The target was a cyclase from Actinomycetota.

Target sequence: MHGSATVQMDAPAGTVWSLITDVTQIGRFSPETFEAEWLDDATEPVDGVRFRGHVKRNEKGPIYWTTYTVTECEPSAVFAFAVRSRPFGLPIMPRNNVQLTWRYTLAPGTGGGATVTESFQLDDIPAMRLYWRLLGWLRGPRMRRDMVRTLTAIKAVVES

Starting minibinder sequence: MTVFERLAAEFRKNDFTEKQVRELLKAFGEFIIDNPAEIDVGQVIEFINPDTGNIVRFTIEAV

Predicted structure:
């Protein structure tokens, strides 16, 4: 299962990439993650390093930390990270059974700007196929709206 | 006892009103449905009472 959204930004791809990959700045543009930090003494985005995000879902919560692993990092072009878990955290499922990957791709746009795409990839396992079959009609549009909202916030920061 | 019943008990211990309990259990149910892959065993979640500042910390099926 996957989805994406694309926004044009009046800022160079390198500027956008530098904002997105500085996890300490995530609270400036993320609607739900209000702070984040690199883990394991990491100070920069490199494949395999980890960071954690402090997330507040909705106005009421819950509030929690999520740990991500950087899976792809190409300066001014790509930043991707993933989380692995059991489907819905169910203890009867194998550990690390499903991965959710978030990916930013950046390309030169018109007039020295950038074309920025945010995408997600959810592992195609039977549990996730059933979930998407039952709820994808609701979740797909919501995830796309959330991606557009995030990209619009990034645009506002880099164009300010 | 269900995870919802356990969470409700924690809310009541921390001076959440019955209205707040109902609203937060609904928000928790939506959170579960919305996060098929970001929730795991041992995840600690928090809820804050907006009126009192009291915090409920709850561990999802920690084993």

All structures and binding effects described here were computed, not measured.

## Candidate 1

The binder mutations E38V/I45L made computed binding go down sharply from the starting design, the initial reference. In the binder's central loop, E38 had formed a salt bridge with target R57 and a hydrogen bond to target Y68; valine could make neither and lay against target Y64. In strand 1, L45 kept the contacts of I45. Leaving R57 without an acidic partner may have been costly, although the pair alone could not show this.

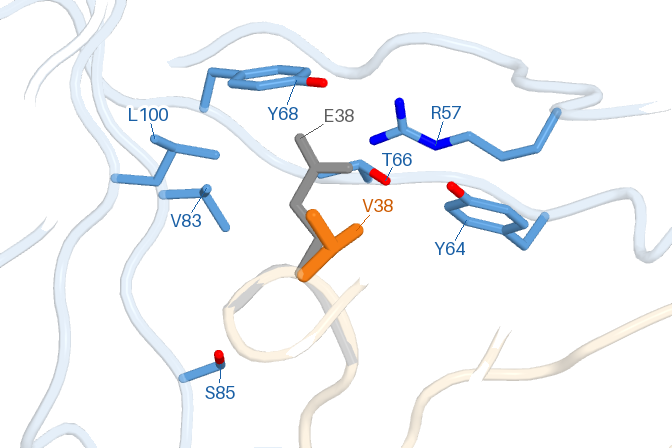
E38V near target R57, Y64 and Y68, with the old side chain gray, the new one orange and target residues blue. The close-ups each come from a single predicted structure, whose polar contacts are dashed; the description keeps to bonds found in a majority of the models.

## Candidate 2

F31A/D34L/I39Y/F47Y ranked worse than the reference. In helix 2, alanine removed a ring that had rested on target R57, P62 and Y64, while leucine gave up salt bridges with target R139 and R142. Both new tyrosines touched additional target residues, but apparently this did not offset the losses.

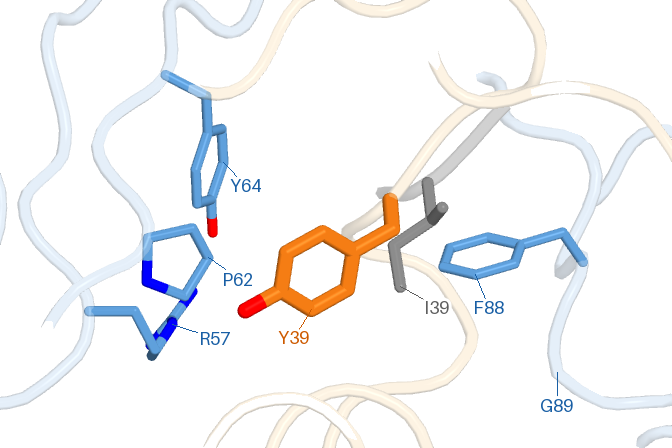
I39Y beside target P62, Y64 and F88.

## Candidate 3

With P36Y, predicted affinity fell steeply. This loop proline had nestled against target F88, M128 and Y131, with a backbone hydrogen bond to F88. Tyrosine kept those neighbours but lost the bond, and target R57 exchanged its contacts with binder F31 and E38 for a salt bridge with D34. Replacing a rigid proline with a bulky aromatic probably disturbed the surrounding loop.

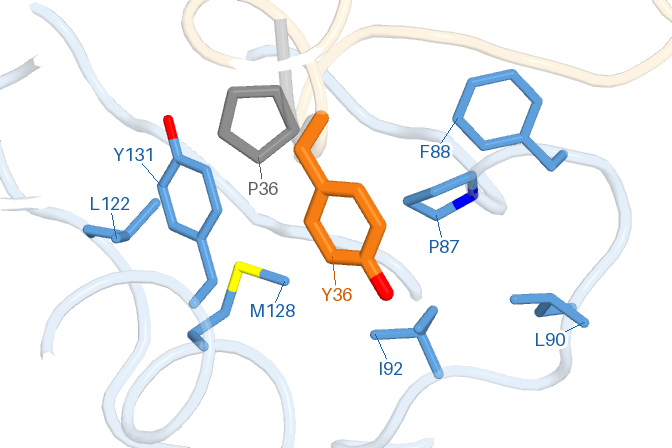
P36Y among target P87, F88, M128 and Y131.

## Candidate 4

E38Q/V41A was predicted to bind more weakly. Glutamine preserved the hydrogen bond to target Y68 but, being neutral, lost the salt bridge with target R57. Further along the loop, alanine no longer reached target P91, and hydrogen bonds to the target backbone at R86 and G89 disappeared. Either the missing charge or a looser loop could have been responsible.

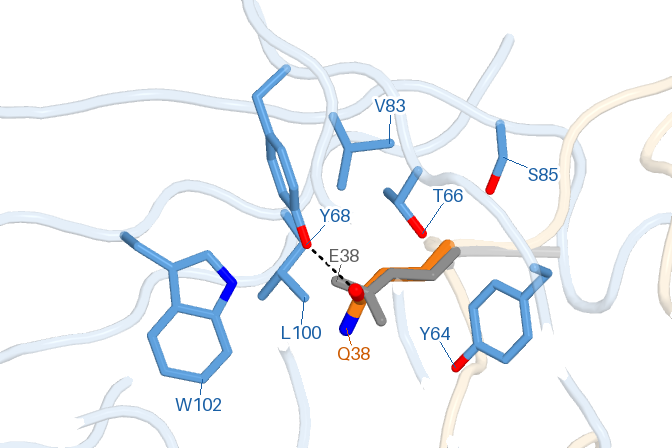
E38Q with target Y68, V83 and L100.

## Candidate 5

I45L alone left predicted binding essentially unchanged and was not kept. Leucine, similar in size and hydrophobicity, covered target P62 and Y64 as isoleucine had, while some contacts shifted elsewhere. This pointed to E38V, alone or in combination, as the likely source of the drop in candidate 1.

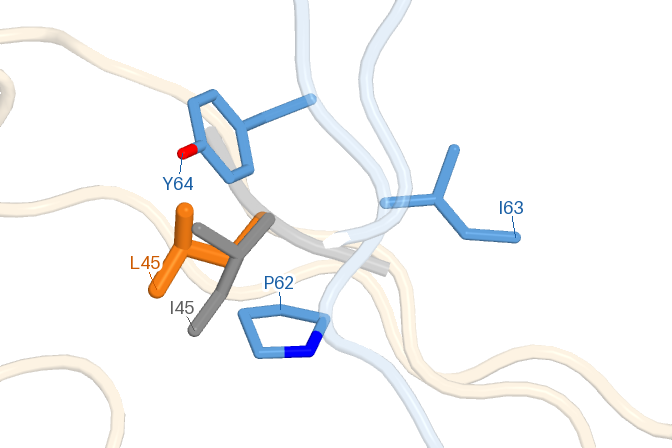
I45L against target P62, I63 and Y64.

## Candidate 6

Computed binding went down with A37Y/V41Q. Within the loop, Y37 retained a backbone hydrogen bond to target S85, reached target L100 and L122, and hydrogen-bonded to target R139. Q41, however, only grazed target P91, where valine had packed. The tyrosine may have been too bulky, or the loss at position 41 may have outweighed its new contacts.

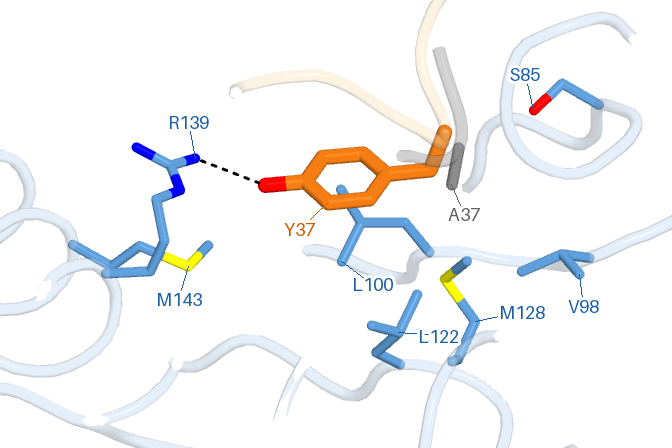
A37Y among target S85, L100, L122 and R139.

## Candidate 7

L24Y ranked better and became the reference. This helix 2 position lay against target K60 before and after, and binder A27 now touched that lysine too. An aromatic ring offers a broad surface to the long lysine side chain, which plausibly helped the helix settle there.

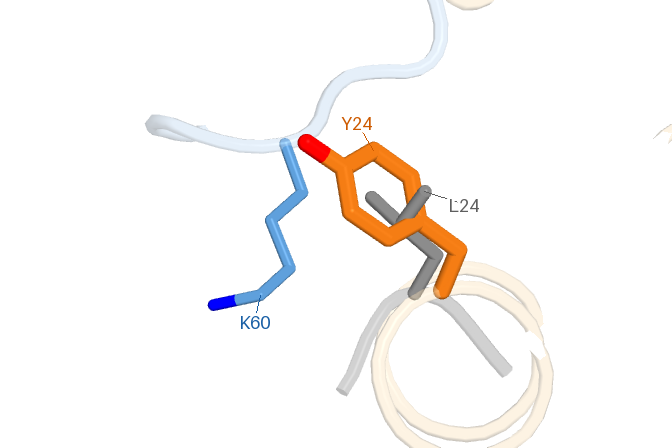
L24Y next to target K60.

## Candidate 8

V63A ranked about level with the new reference and was set aside. The binder's last residue had only brushed target P91, and as alanine it brushed target G89. Such a peripheral side chain seemed to contribute little.

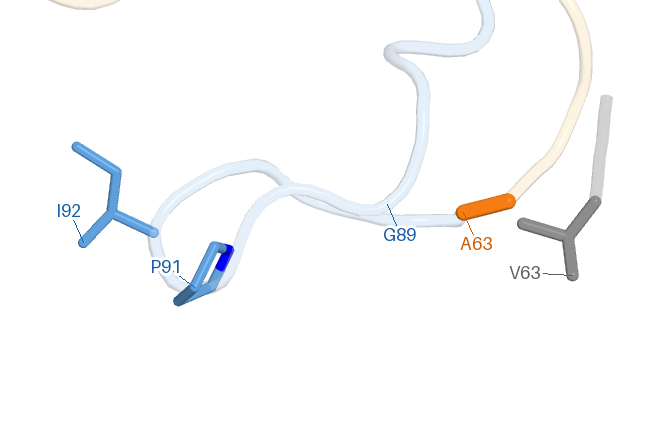
V63A near target G89, P91 and I92.

## Candidate 9

Y24Q/F31E/A37S/E38I left predicted affinity about where it was, so the reference stayed. The binder shifted on the target. I38 lost the salt bridge with target R57 and the hydrogen bond to target Y64, but E31 supplied both from helix 2. Q24 still lay along target K60 and bonded to its backbone, while S37 lost contact with target V98. Gains and losses may have cancelled, with one glutamate standing in for another.

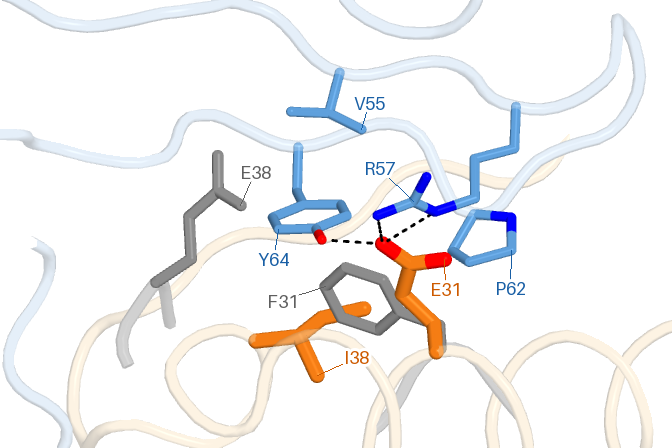
E38I and F31E with target R57, P62 and Y64, the old binder superimposed on the new pose.

## Candidate 10

Predicted binding was reduced by D34S/I60H. At the end of helix 2, serine kept the contacts with target R139 but could not replace the salt bridge with target R142. In strand 2, binder H60 gained a hydrogen bond to the backbone of target G89. The lost charge was a plausible cause, consistent with candidate 2, though neither candidate isolated it.

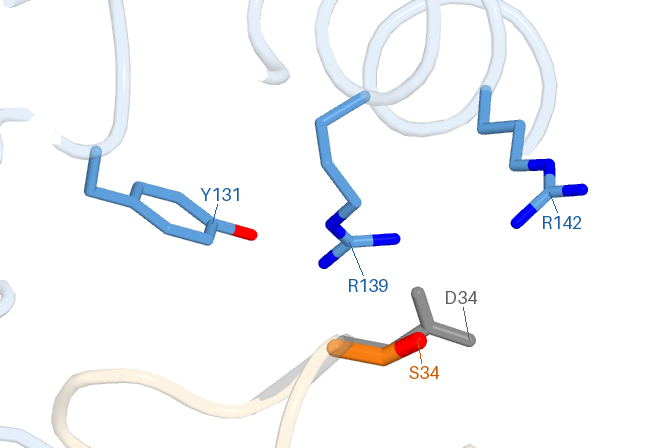
D34S facing target Y131, R139 and R142.

## Candidate 11

V3E/F47E ranked worse. Position 3, in helix 1, had no lasting target contact in either form. In strand 1, F47 had covered target G61 and P62, whereas glutamate formed a salt bridge with target K56; binder I45 also lost touch with target Y64. The ion pair was probably a poor exchange for aromatic packing, although V3E might have affected the binder's own fold.

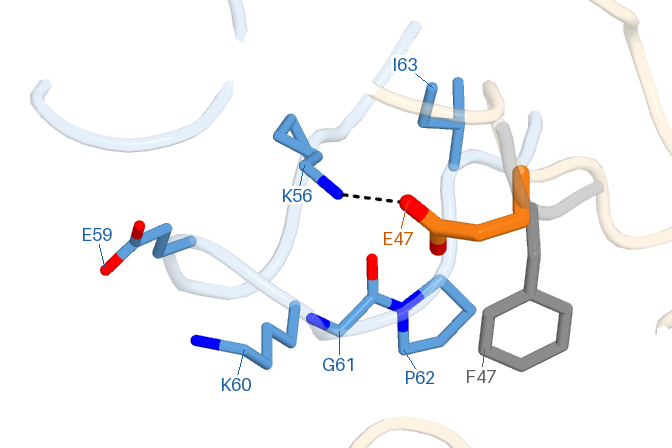
F47E with target K56, G61 and P62.

## Candidate 12

F31D/I39E/Q43S/F47L was predicted to bind far more weakly. In the reference, these positions spanned helix 2, the loop and strand 1, together engaging target R57, G61, P62, Y64, W65 and G89. The variant could not be placed reliably on the target, so no particular contact could explain the result.

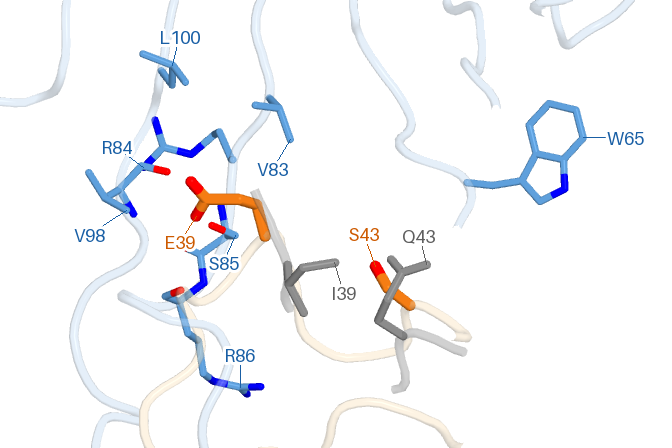
I39E and Q43S near target W65, S85 and R86, with the variant superimposed on the reference pose.

## Candidate 13

With A37V/D40S, predicted affinity rose, and both loop mutations were carried forward. Valine retained alanine's contacts with target S85 and V98 and extended to target L100. S40 gave up a salt bridge with target R86 but still bonded to its backbone, as binder V41 now did too. A modestly larger hydrophobic side chain may have fitted the nonpolar patch better, though the two mutations were not tested separately.

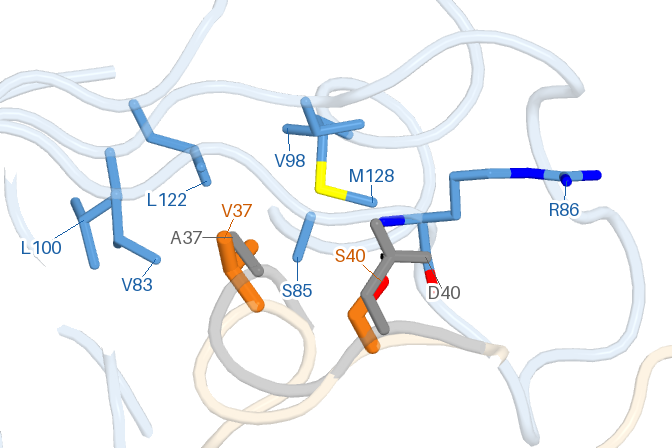
A37V and D40S beside target S85, R86, V98 and L100.

## Candidate 14

N35Q made no appreciable difference to computed binding and was not retained. The longer amide at this loop position still rested on target R57 but no longer hydrogen-bonded to it, suggesting that the bond added little.

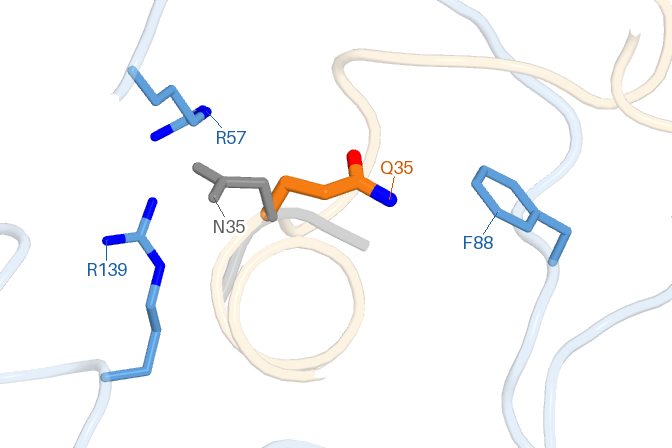
N35Q with target R57, F88 and R139.

## Candidate 15

F31E/I39T/S40D/V63A was predicted to bind more tightly and became the reference. E31 maintained phenylalanine's packing against target R57, P62 and Y64, adding a salt bridge to R57 and a hydrogen bond to Y64. The smaller T39 largely withdrew from target Y64 and F88, the restored D40 lay against target S85 and R86, and A63 made no stable contact. Binder E23 also gained a salt bridge with target K60. The new polar contacts offered a reasonable explanation, but no single mutation could take the credit.

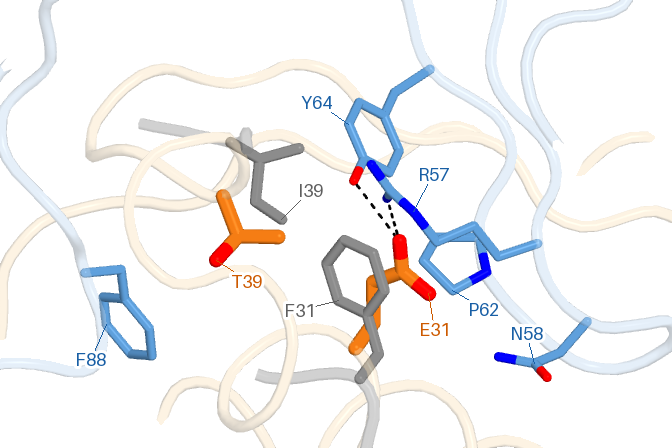
F31E and I39T among target R57, P62, Y64 and F88.

## Candidate 16

After E38G/I45L, predicted binding was about the same, and the reference stood. By now E38 only leaned on target Y64; glycine lost that contact and made a backbone hydrogen bond to target S85, while binder V37 lost its own. L45 again covered target P62 and Y64. The contrast with candidate 1 suggested that E38 was dispensable once E31 paired with target R57.

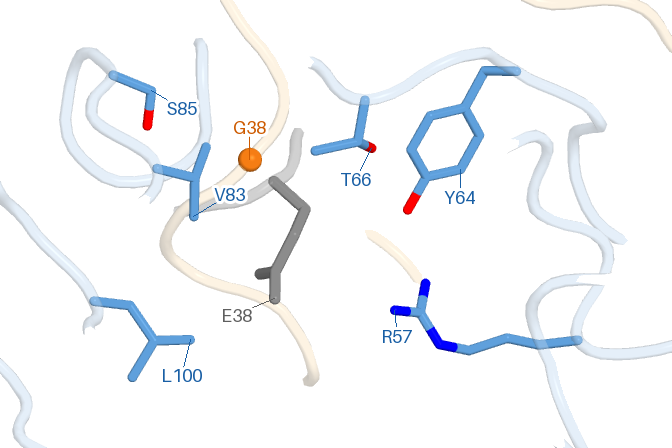
E38G near target R57, Y64 and S85.

## The final design

Candidate 15 was the best design overall and ranked far better than the start, differing from it by L24Y/F31E/A37V/I39T/V63A.

Final sequence: MTVFERLAAEFRKNDFTEKQVREYLKAFGEEIIDNPVETDVGQVIEFINPDTGNIVRFTIEAA

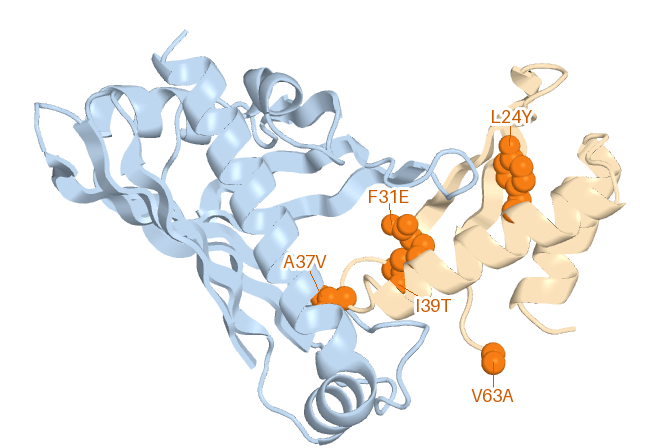
The whole final complex, with the target pale blue, the binder pale orange and side chains that differ from the start as orange spheres.

The predictions favored acidic partners for the target's arginines. Target R57 was served by a glutamate at binder position 31 or 38, with E31 also engaging target P62 and Y64, while binder D34 met target R139 and R142. Around target K60, they favored tyrosine over leucine at binder position 24, flanked by E23 and A27.

In the binder's loop, the better-ranked designs had proline at 36 against target Y131, a compact hydrophobic residue at 37 against target L100, and valine at 41. Strand 1 laid hydrophobic I45, F47 and I48 across target residues 61 to 64, secured by hydrogen bonds from Q43 and the backbone of E46. Binder positions 35, 45 and 63 tolerated conservative changes.

The clearest change to avoid was tyrosine in place of P36. On the less direct evidence of combined mutations, the predictions also disfavored leaving target R57 without an acidic partner, removing the charge of D34, shortening the side chain at 31, and replacing V41 or F47.